The target is a ParE toxin from Actinomycetes, the toxic partner in the parDE type II toxin-antitoxin system. Its site combines a helical surface with neighbouring strands and loops.

Target sequence, possibly one domain of the protein: MYTVGISKQVDEQIAALPAEALATFHEAIVFLQVAPWNGNPFVGERPDAPMRTQTFGDGGRGMVTYLIIEYRRLVEIIQVTWYG

Starting antibody Fv: VH: EVQLQESGPSLVKPSQTLSLTCSVTGDDIKYEMASWIRKFPGNKLEYMGYILGSDLTFYHPSLKSRISITRDTSKNQYYLQLNSVTTEDTATYYCARGLGAYWGQGTSVTVSS VL: DIVLTQSPATLSVTPGDSVSLSCRASQSVKKFLHWYQQKSHESPRLLIKYGSMLESGIPSRFSGSGSGTDFTLSINSVETEDFGMYFCQQLRRFPVTFGGGTKLEIK

Modelled complex:
């Protein structure tokens, strides 16, 4: 299982999520702990790049952008976005 | 090897605050997340809440008004406070890594006058 | 809240039997479903994560399948150390919830 890191900047993004998004946000945490390499490479990156994205919530209205630091088994969340 | 050990009082009187400590050995909790989970008599499990490595917390809605989950990274410990307890809070309390990846031994707490 | 219903409540078997335990969710949890074993006087132990991924150190006779609302934990050729309680946990929606458990006992 991977450790999930969250910066203060991202913490503010999470706190600003509407209630419906917050109710589903932990599904992103579970995904990052279990299978972070199954996310999509960040736009313009190689398929094996450690910067990736994953959707969450109904209809994929949430997105988390993250960096995999494999030698530490750590996933750093870079950005959380909610479309809606 | 990572180990979690819960500690605190085994008996608490109604209306008091339950305070529990989770001591972690074998790894640094700085970036970790942790959960508090309790098991009632009759094998019912309740997920109480969790704390992220940023100190952001998520609490079960039924507990939100009286629960606090905190940590001290210098002591490598997590804490649970539950205010205004009643006999319905009698349970075995566990801390766990992540959302349940690895559980501590558990500590039995009875709320009784 | 998402309610998880486990069945059967009790399953009595002889060592060597193969068994399947059911967990059904009141709404879709996609693959955000874990399985735990808890023996008497022990802490829960994670067996299966994300619907079907075997946790490190868990014997390969355990497997998980399903997605959405219907999930199955399978034990191929039950051994004497496998008797105890089994819980499912959903992690898609807060609050995180558990099933009521299935007791696996010797016949």
């Amino acid at each position: 299982m991977y450790t999930v890191g969250i910066s203060k900047q991202v913490d503010e993004q999470i706190a600003a999520l509407p209630a419906e998004a917050l109710a589903t946000f932990h599904e992103a945490i579970v995904f990052l702990q279990v299978a972070p390499w199954n996310g999509n490479p960040f736009v313009g990156e190689r398929p094996d790049a450690p910067m990736r994205t994953q959707t969450f919530g109904d209809g994929g209205r949430g997105m988390v952008t993250y960096l995999i630091i494999e030698y530490r088994r750590l996933v750093e969340i870079i950005q959380v976005t909610w479309y809606g | 090897e990572v180990q979690l050990q819960e500690s605190g009082p085994s008996l608490v009187k109604p209306s008091q605050t339950l305070s529990l400590t989770c001591s972690v050995t074998g790894d640094d909790i700085k970036y970790e997340m942790a959960s508090w989970i309790r098991k009632f008599p009759g094998n019912k499990l309740e997920y109480m809440g969790y704390i992220l490595g940023s100190d952001l917390t998520f609490y079960h809605p039924s507990l939100k008004s009286r629960i606090s989950i905190t940590r001290d990274t210098s002591k490598n410990q997590y804490y649970l406070q539950l205010n205004s307890v009643t006999t319905e809070d009698t349970a075995t309390y566990y801390c766990a890594r992540g959302l349940g990846a690895y559980w501590g031994q558990g500590t039995s707490v009875t709320v009784s006058s | 809240d998402i309610v998880l219903t486990q069945s059967p409540a009790t399953l009595s078997v002889t060592p060597g039997d193969s068994v399947s335990l059911s967990c059904r969710a009141s709404q879709s949890v996609k693959k955000f479903l874990h399985w735990y074993q808890q023996k008497s006087h022990e802490s829960p132990r994670l067996l299966i994560k994300y619907g079907s991924m075997l946790e490190s150190g868990i014997p390969s006779r355990f497997s998980g399948s399903g997605s959405g609302t219907d999930f199955t934990l399978s034990i191929n050729s039950v051994e004497t150390e496998d008797f105890g309680m089994y819980f499912c946990q959903q992690l898609r929606r807060f609050p995180v919830t558990f099933g009521g458990g299935t007791k696996l006992e010797i016949k």

Binder residues carry the prefix H: (heavy chain) or L: (light chain), and unprefixed residues belong to the target. Numbering is sequential along each chain, not by an antibody scheme. All structures and outcomes here come from a model's predictions, and none from experiment.

At the start, the light chain meets the helical stretch from Ala23 to Val34, while the heavy chain also reaches Thr3, Ile6, Asp11, Ile14 and Leu22. Each variant is made from, and compared with, the best design so far, called the reference.

## Variant 1: H:99 and L:50

H:p.Leu99Phe with L:p.Tyr50Leu ranks better than the start and becomes the reference. In CDR-H3, H:Leu99 only grazes His26, Val30 and Gln33, whereas the larger phenylalanine packs against them and Ile29. In CDR-L2, L:Leu50 rests on Val34 as the tyrosine did, and elsewhere H:Leu52 picks up Ile29. Fuller hydrophobic packing is a plausible cause, but this variant cannot divide the credit between its changes.

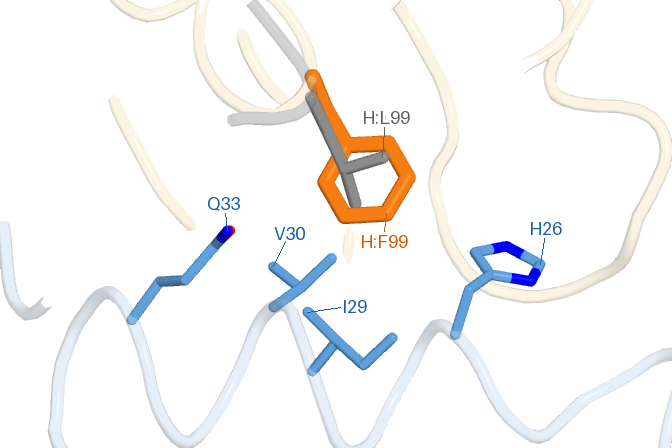
H:p.Leu99Phe beside His26, Ile29, Val30 and Gln33, with the old side chain gray, the new one orange and target residues blue. Each close-up shows one of several predicted models, with close polar atoms joined by dashes; only those that persist from model to model count as bonds in the text.

## Variant 2: H:58

H:p.Phe58Leu ranks worse and is dropped. Either side chain at this CDR-H2 position packs on Leu22, although L:Arg93 loses its contact with Ala23. The broad aromatic ring may cover this hydrophobic patch more fully than leucine can.

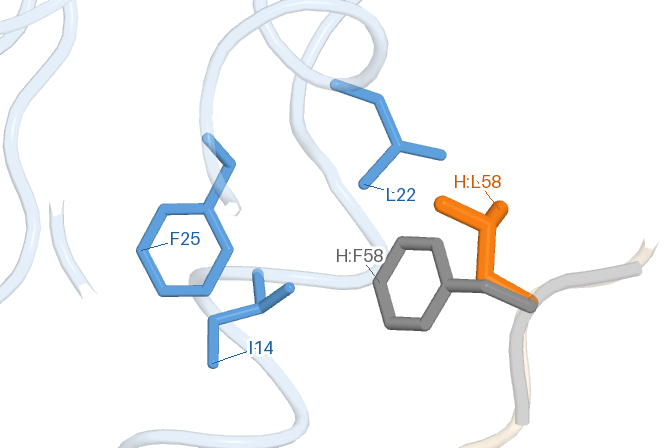
H:p.Phe58Leu near Ile14, Leu22 and Phe25.

## Variant 3: H:99

With H:p.Phe99Tyr, the design is far less likely to bind, by the model, so phenylalanine stays. Tyrosine still packs on His26, Ile29 and Val30 and adds a hydrogen bond to the His26 backbone, but lets go of Gln33. A buried hydroxyl needs room and must shed its water, and the new bond may not repay those costs.

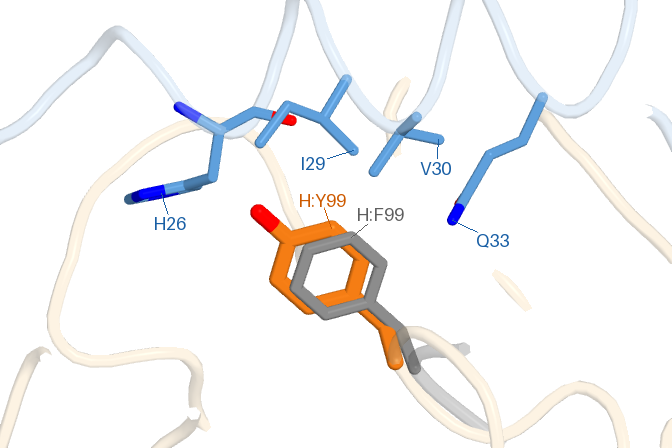
H:p.Phe99Tyr with His26, Ile29, Val30 and Gln33.

## Variant 4: H:52 and L:32

Combining H:p.Leu52Ala and L:p.Phe32Pro gives a far worse ranking, and neither is kept. H:Leu52 packs on Ile6 and Ile29, while alanine hardly reaches Ile6. In CDR-L1, L:Phe32 covers Glu27 and Val30, while proline just brushes Glu27. His26 also trades partners, losing H:Phe99 and L:Leu91 and gaining H:Phe58 and a hydrogen bond from H:Tyr50. Both changes remove hydrophobic surface, so either could be responsible.

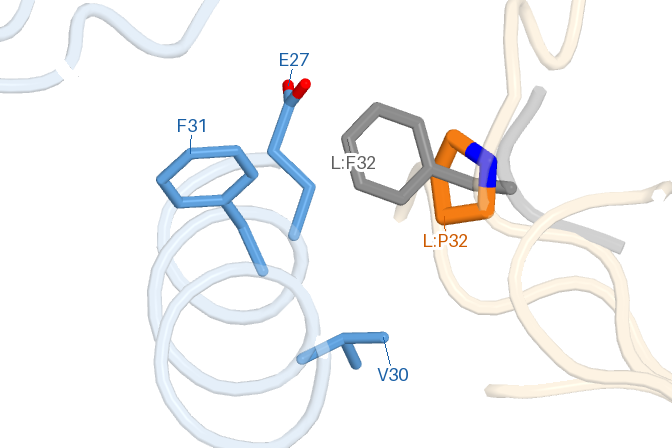
L:p.Phe32Pro near Glu27, Val30 and Phe31.

## Variant 5: H:99

H:p.Phe99Thr ranks below the reference and is set aside. Threonine keeps the packing on His26 but gives up Ile29, Val30 and Gln33. Together with the tyrosine result, this suggests a space suited to a side chain that is both large and nonpolar.

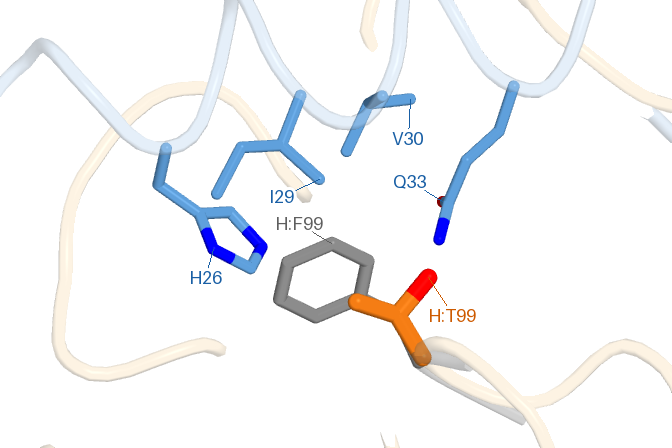
H:p.Phe99Thr with His26, Ile29, Val30 and Gln33.

## Variant 6: L:94

L:p.Phe94Tyr leaves the ranking about level, and the reference stands. Both residues at this CDR-L3 position pack on Ala23 and His26 and form a backbone-to-backbone hydrogen bond with Ala23. Nearby, L:Val96 gains contact with His26. The added hydroxyl seems harmless here, unlike at H:99, so the same substitution has to be judged in each setting.

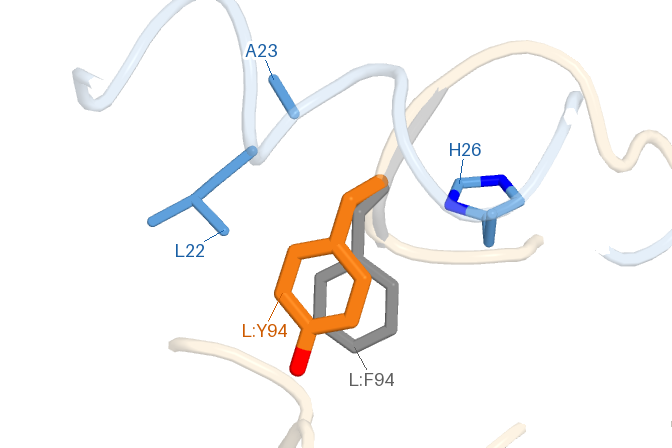
L:p.Phe94Tyr next to Leu22, Ala23 and His26.

## Variant 7: H:54

The model rates H:p.Ser54Asp less likely to bind, and it is discarded. In CDR-H2, H:Ser54 packs on Ile6 and hydrogen-bonds to Asp11, but aspartate holds no stable contact. Neighbouring H:Asp55 now lies close to the like-charged Asp11, and H:Leu52 loses Ile29, though H:Tyr50 gains Ile29 and H:Leu56 gains Ile6. Replacing a hydrogen-bond donor with an acid probably pushes the loop out of its fit against Asp11.

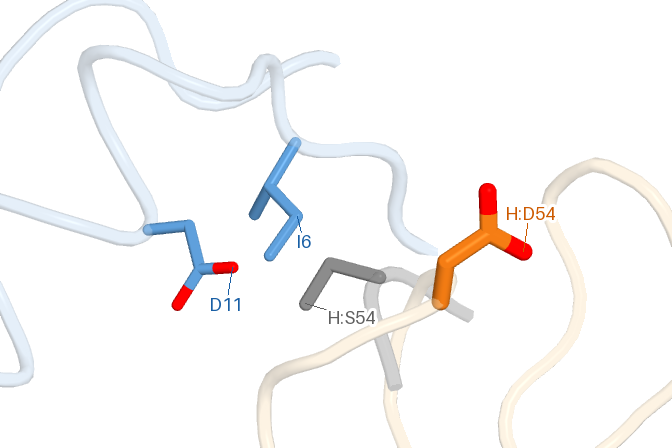
H:p.Ser54Asp near Ile6 and Asp11.

## Variant 8: H:56

H:p.Leu56Asn ranks about the same and is not adopted. Leucine at this CDR-H2 position packs on Ile14, whereas asparagine packs on Asp11 and hydrogen-bonds to it. With both a hydrophobic and a charged partner in reach, one kind of contact appears to compensate for the other.

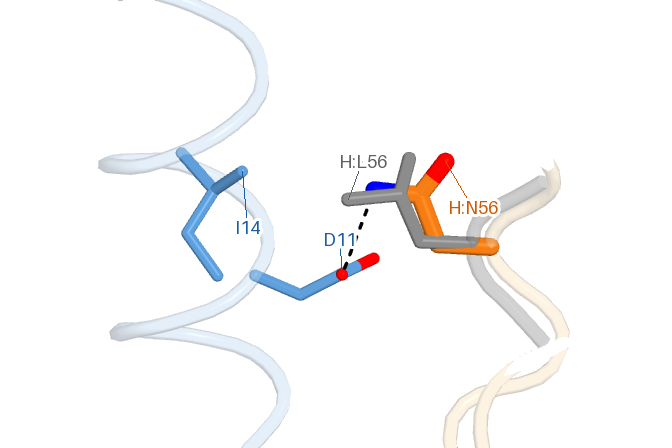
H:p.Leu56Asn with Asp11 and Ile14.

## Variant 9: H:31

H:p.Tyr31Gln is more likely to bind, by the model, and becomes the reference. The CDR-H1 tyrosine only skims Thr3 and Val4, while glutamine hydrogen-bonds to Glu76 on a target strand. A flexible amide that can donate to a carboxylate seems more useful here than a bulky ring with little to rest on.

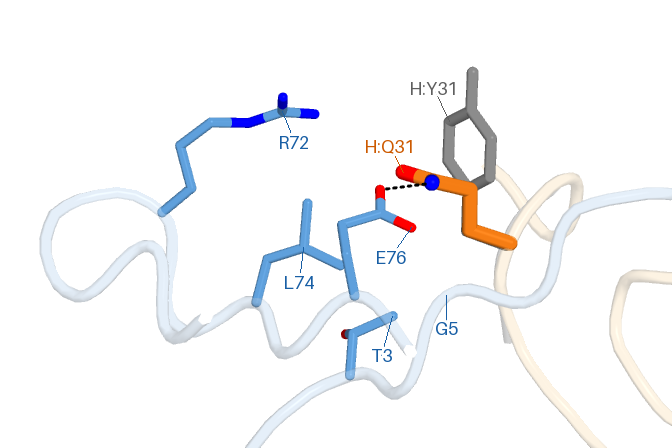
H:p.Tyr31Gln among Thr3, Gly5, Arg72, Leu74 and Glu76.

## Variant 10: H:56

H:p.Leu56Ser makes little difference to the ranking, so leucine remains. Serine replaces packing on Asp11 and Ile14 with a hydrogen bond to Asp11. Around it, H:Gln31 bonds to Arg72, H:Tyr50 bonds to His26 and H:Phe58 packs on His26, while H:Leu52 loses Ile29, H:Ser54 loses Ile6 and H:Phe99 loses His26. As with asparagine, the gains and losses apparently cancel.

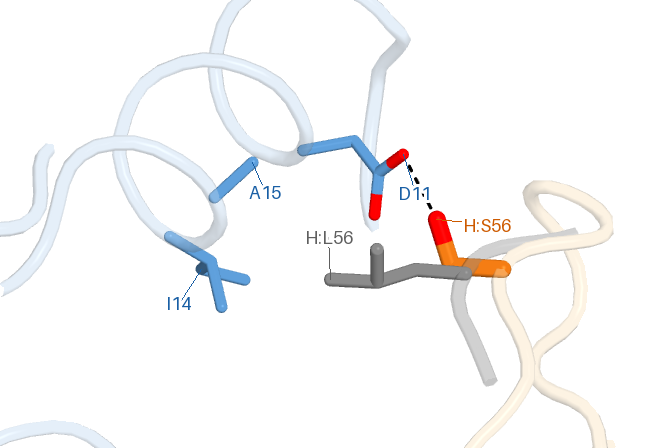
H:p.Leu56Ser near Asp11, Ile14 and Ala15.

## Variant 11: H:58

A far worse ranking follows H:p.Phe58Asp, which is rejected. The packing on Leu22 disappears, and aspartate makes only glancing contact with His26. A short, charged side chain is a poor cover for a hydrophobic patch, which may be why it fares worse than leucine did.

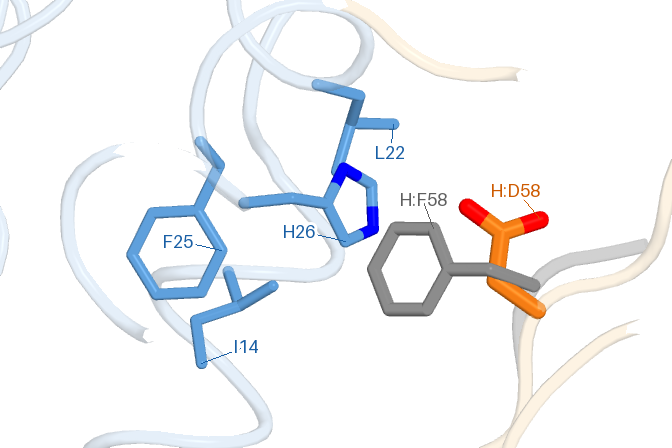
H:p.Phe58Asp with Ile14, Leu22, Phe25 and His26.

## Variant 12: L:92

L:p.Arg92Leu is much less likely to bind, by the model, and arginine stays. In CDR-L3, L:Arg92 forms salt bridges with Glu27 and Asp58. Leucine packs on Glu27 and bonds to His26 through its backbone, but offers no charge. L:Phe94 also loses its packing and backbone bond with Ala23, bonding to His26 instead. The arginine probably both complements the acidic patch and holds the loop in place.

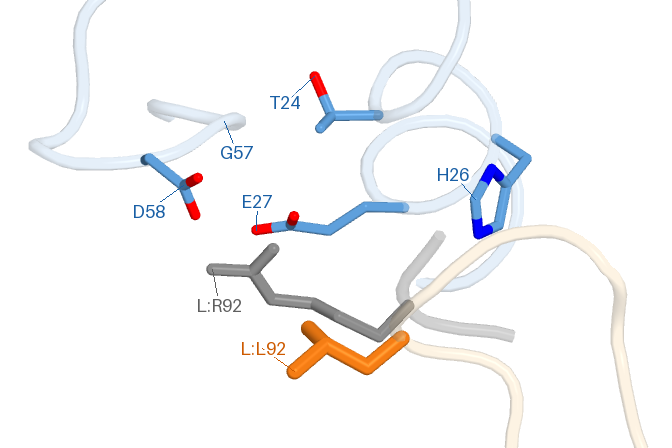
L:p.Arg92Leu near Thr24, His26, Glu27, Gly57 and Asp58.

## Variant 13: H:50 and L:91

H:p.Tyr50His together with L:p.Leu91Phe ranks far worse, and both are dropped. In the reference, H:Tyr50 of CDR-H2 packs on His26, while L:Leu91 of CDR-L3 packs on Val30 and bonds to His26 through its backbone. The model cannot place this variant on the target reliably, so there are no new contacts to interpret. Disturbed packing around His26 is possible, but neither change can be singled out.

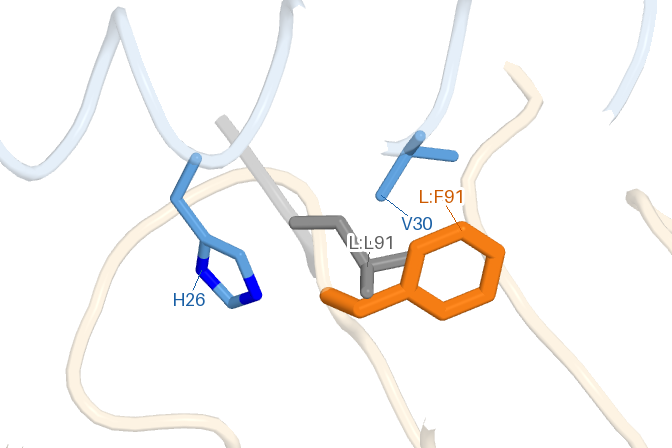
L:p.Leu91Phe with His26 and Val30.

## Variant 14: L:50

L:p.Leu50Tyr, which restores the starting residue, ranks far worse, so leucine is retained. Both side chains pack on Val34, and tyrosine even comes with a bond from H:Gln31 to Arg72 and packing of H:Tyr50 on Ile29. The contacts do not explain the drop. The variant does isolate this position, showing that leucine is preferred in the current background and suggesting that it helped in variant 1.

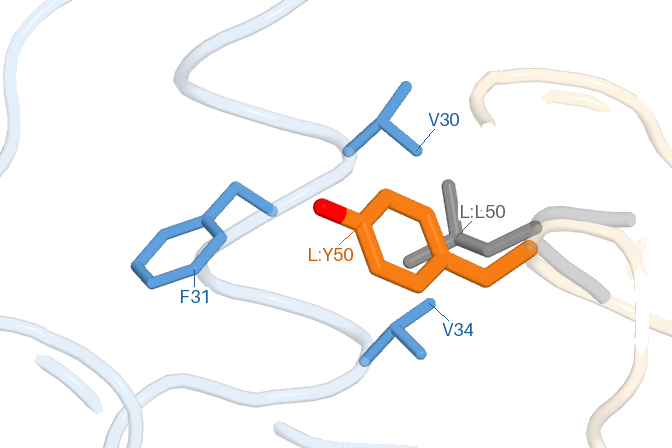
L:p.Leu50Tyr beside Val30, Phe31 and Val34.

## Variant 15: H:54

H:p.Ser54Gln ranks worse and is not carried forward. Serine packs on Ile6 and Asp11 and hydrogen-bonds to Asp11. Glutamine packs on Lys8 and Asp11, bonds to Asp11 through its backbone, and loses Ile6. Since aspartate also gives up Ile6, the position may suit a small donor that can sit close to the target.

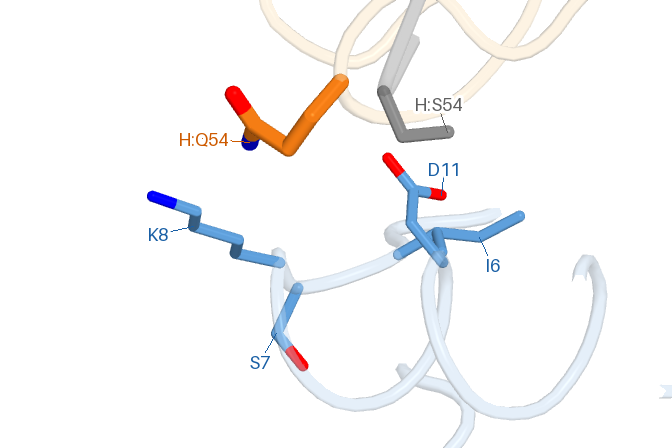
H:p.Ser54Gln near Ile6, Ser7, Lys8 and Asp11.

## Variant 16: H:31 and L:50

The pair H:p.Gln31Lys and L:p.Leu50Asp is far less likely to bind, by the model, and the reference is unchanged. H:Lys31 turns the hydrogen bond with Glu76 into a salt bridge, and H:Tyr50 gains Ile29. L:Asp50, however, scarcely meets Val30 and Val34, where leucine packed on Val34. A charge beside these valines is the likelier problem, though lysine is never tested alone.

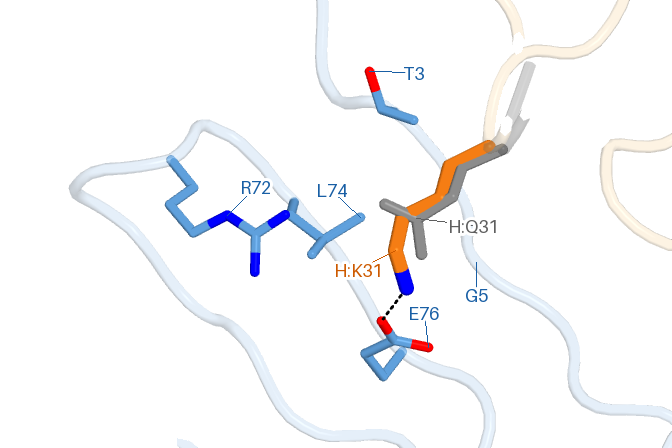
H:p.Gln31Lys among Thr3, Gly5, Arg72, Leu74 and Glu76.

## Variant 17: L:91 and L:92

L:p.Leu91Glu plus L:p.Arg92Asn falls far below the reference and is discarded. No trustworthy arrangement of the complex emerges. The changes remove the leucine that packs on Val30 and the arginine that pairs with Glu27 and Asp58, while adding an acid near that acidic patch. Any of these could contribute.

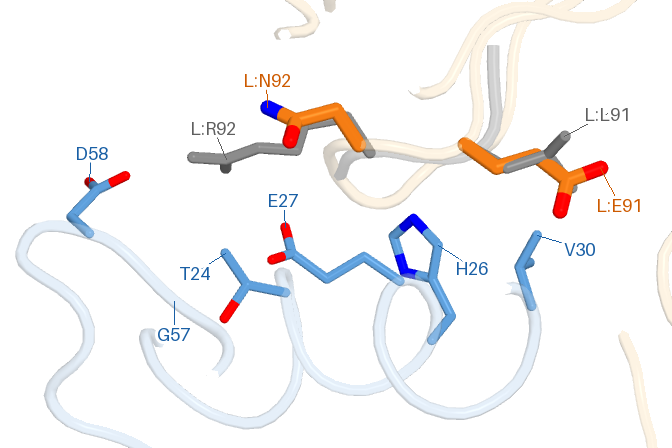
L:p.Leu91Glu and L:p.Arg92Asn with Thr24, His26, Glu27, Val30, Gly57 and Asp58.

## Variant 18: H:58 and L:96

H:p.Phe58Pro with L:p.Val96Leu ranks far worse, and neither is kept. Proline gives up Leu22 and finds no lasting partner. In CDR-L3, L:Leu96 packs on His26, which valine only brushed. The other H:58 variants make the lost ring the likelier cause, but the effect of L:Leu96 alone is unknown.

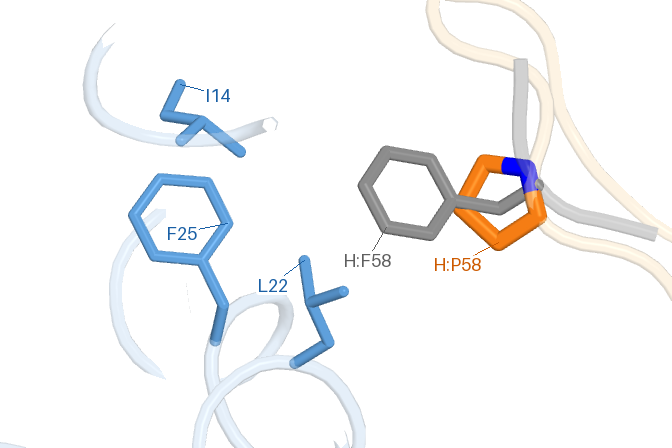
H:p.Phe58Pro near Ile14, Leu22 and Phe25.

## The resulting design

The best design overall is variant 9, which carries H:p.Tyr31Gln, H:p.Leu99Phe and L:p.Tyr50Leu. It ranks far better than the start, and the model is confident in its interface.

Final sequence: VH: EVQLQESGPSLVKPSQTLSLTCSVTGDDIKQEMASWIRKFPGNKLEYMGYILGSDLTFYHPSLKSRISITRDTSKNQYYLQLNSVTTEDTATYYCARGFGAYWGQGTSVTVSS VL: DIVLTQSPATLSVTPGDSVSLSCRASQSVKKFLHWYQQKSHESPRLLIKLGSMLESGIPSRFSGSGSGTDFTLSINSVETEDFGMYFCQQLRRFPVTFGGGTKLEIK

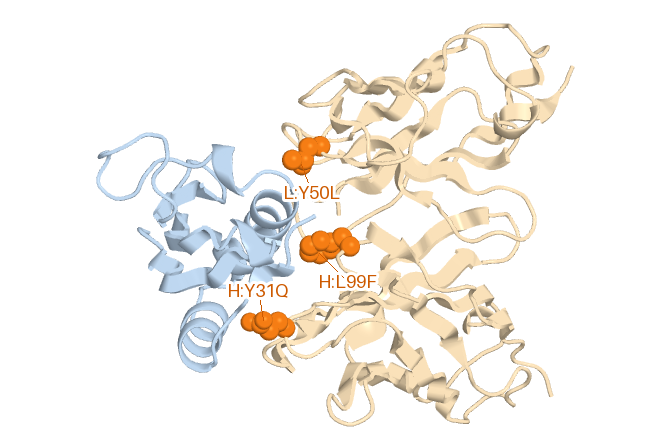
The whole final complex, with the target pale blue, the binder pale orange and side chains that differ from the start as orange spheres.

## What this target wants

The predictions favor nonpolar side chains of the right shape along the helical surface: phenylalanine at H:99 against His26, Ile29, Val30 and Gln33, phenylalanine at H:58 on Leu22, and leucine at L:50 on Val34. H:Tyr50, H:Leu52, L:Phe32 and L:Leu91 complete this packing, though they were changed only in pairs and their individual importance is uncertain.

Around that core, the predictions favor polar partners for the target's acids: arginine at L:92 for Glu27 and Asp58, a small serine at H:54 for Asp11, and glutamine at H:31 for Glu76. There is more freedom at H:56, which accepts leucine, asparagine or serine, and at L:94, which accepts phenylalanine or tyrosine.

The predictions disfavor tyrosine at H:99 or L:50, smaller residues at H:58 or H:99, aspartate or glutamine at H:54, and loss of the charge at L:92. An added hydrogen bond or salt bridge does not ensure a better ranking, especially when nonpolar packing is lost alongside it.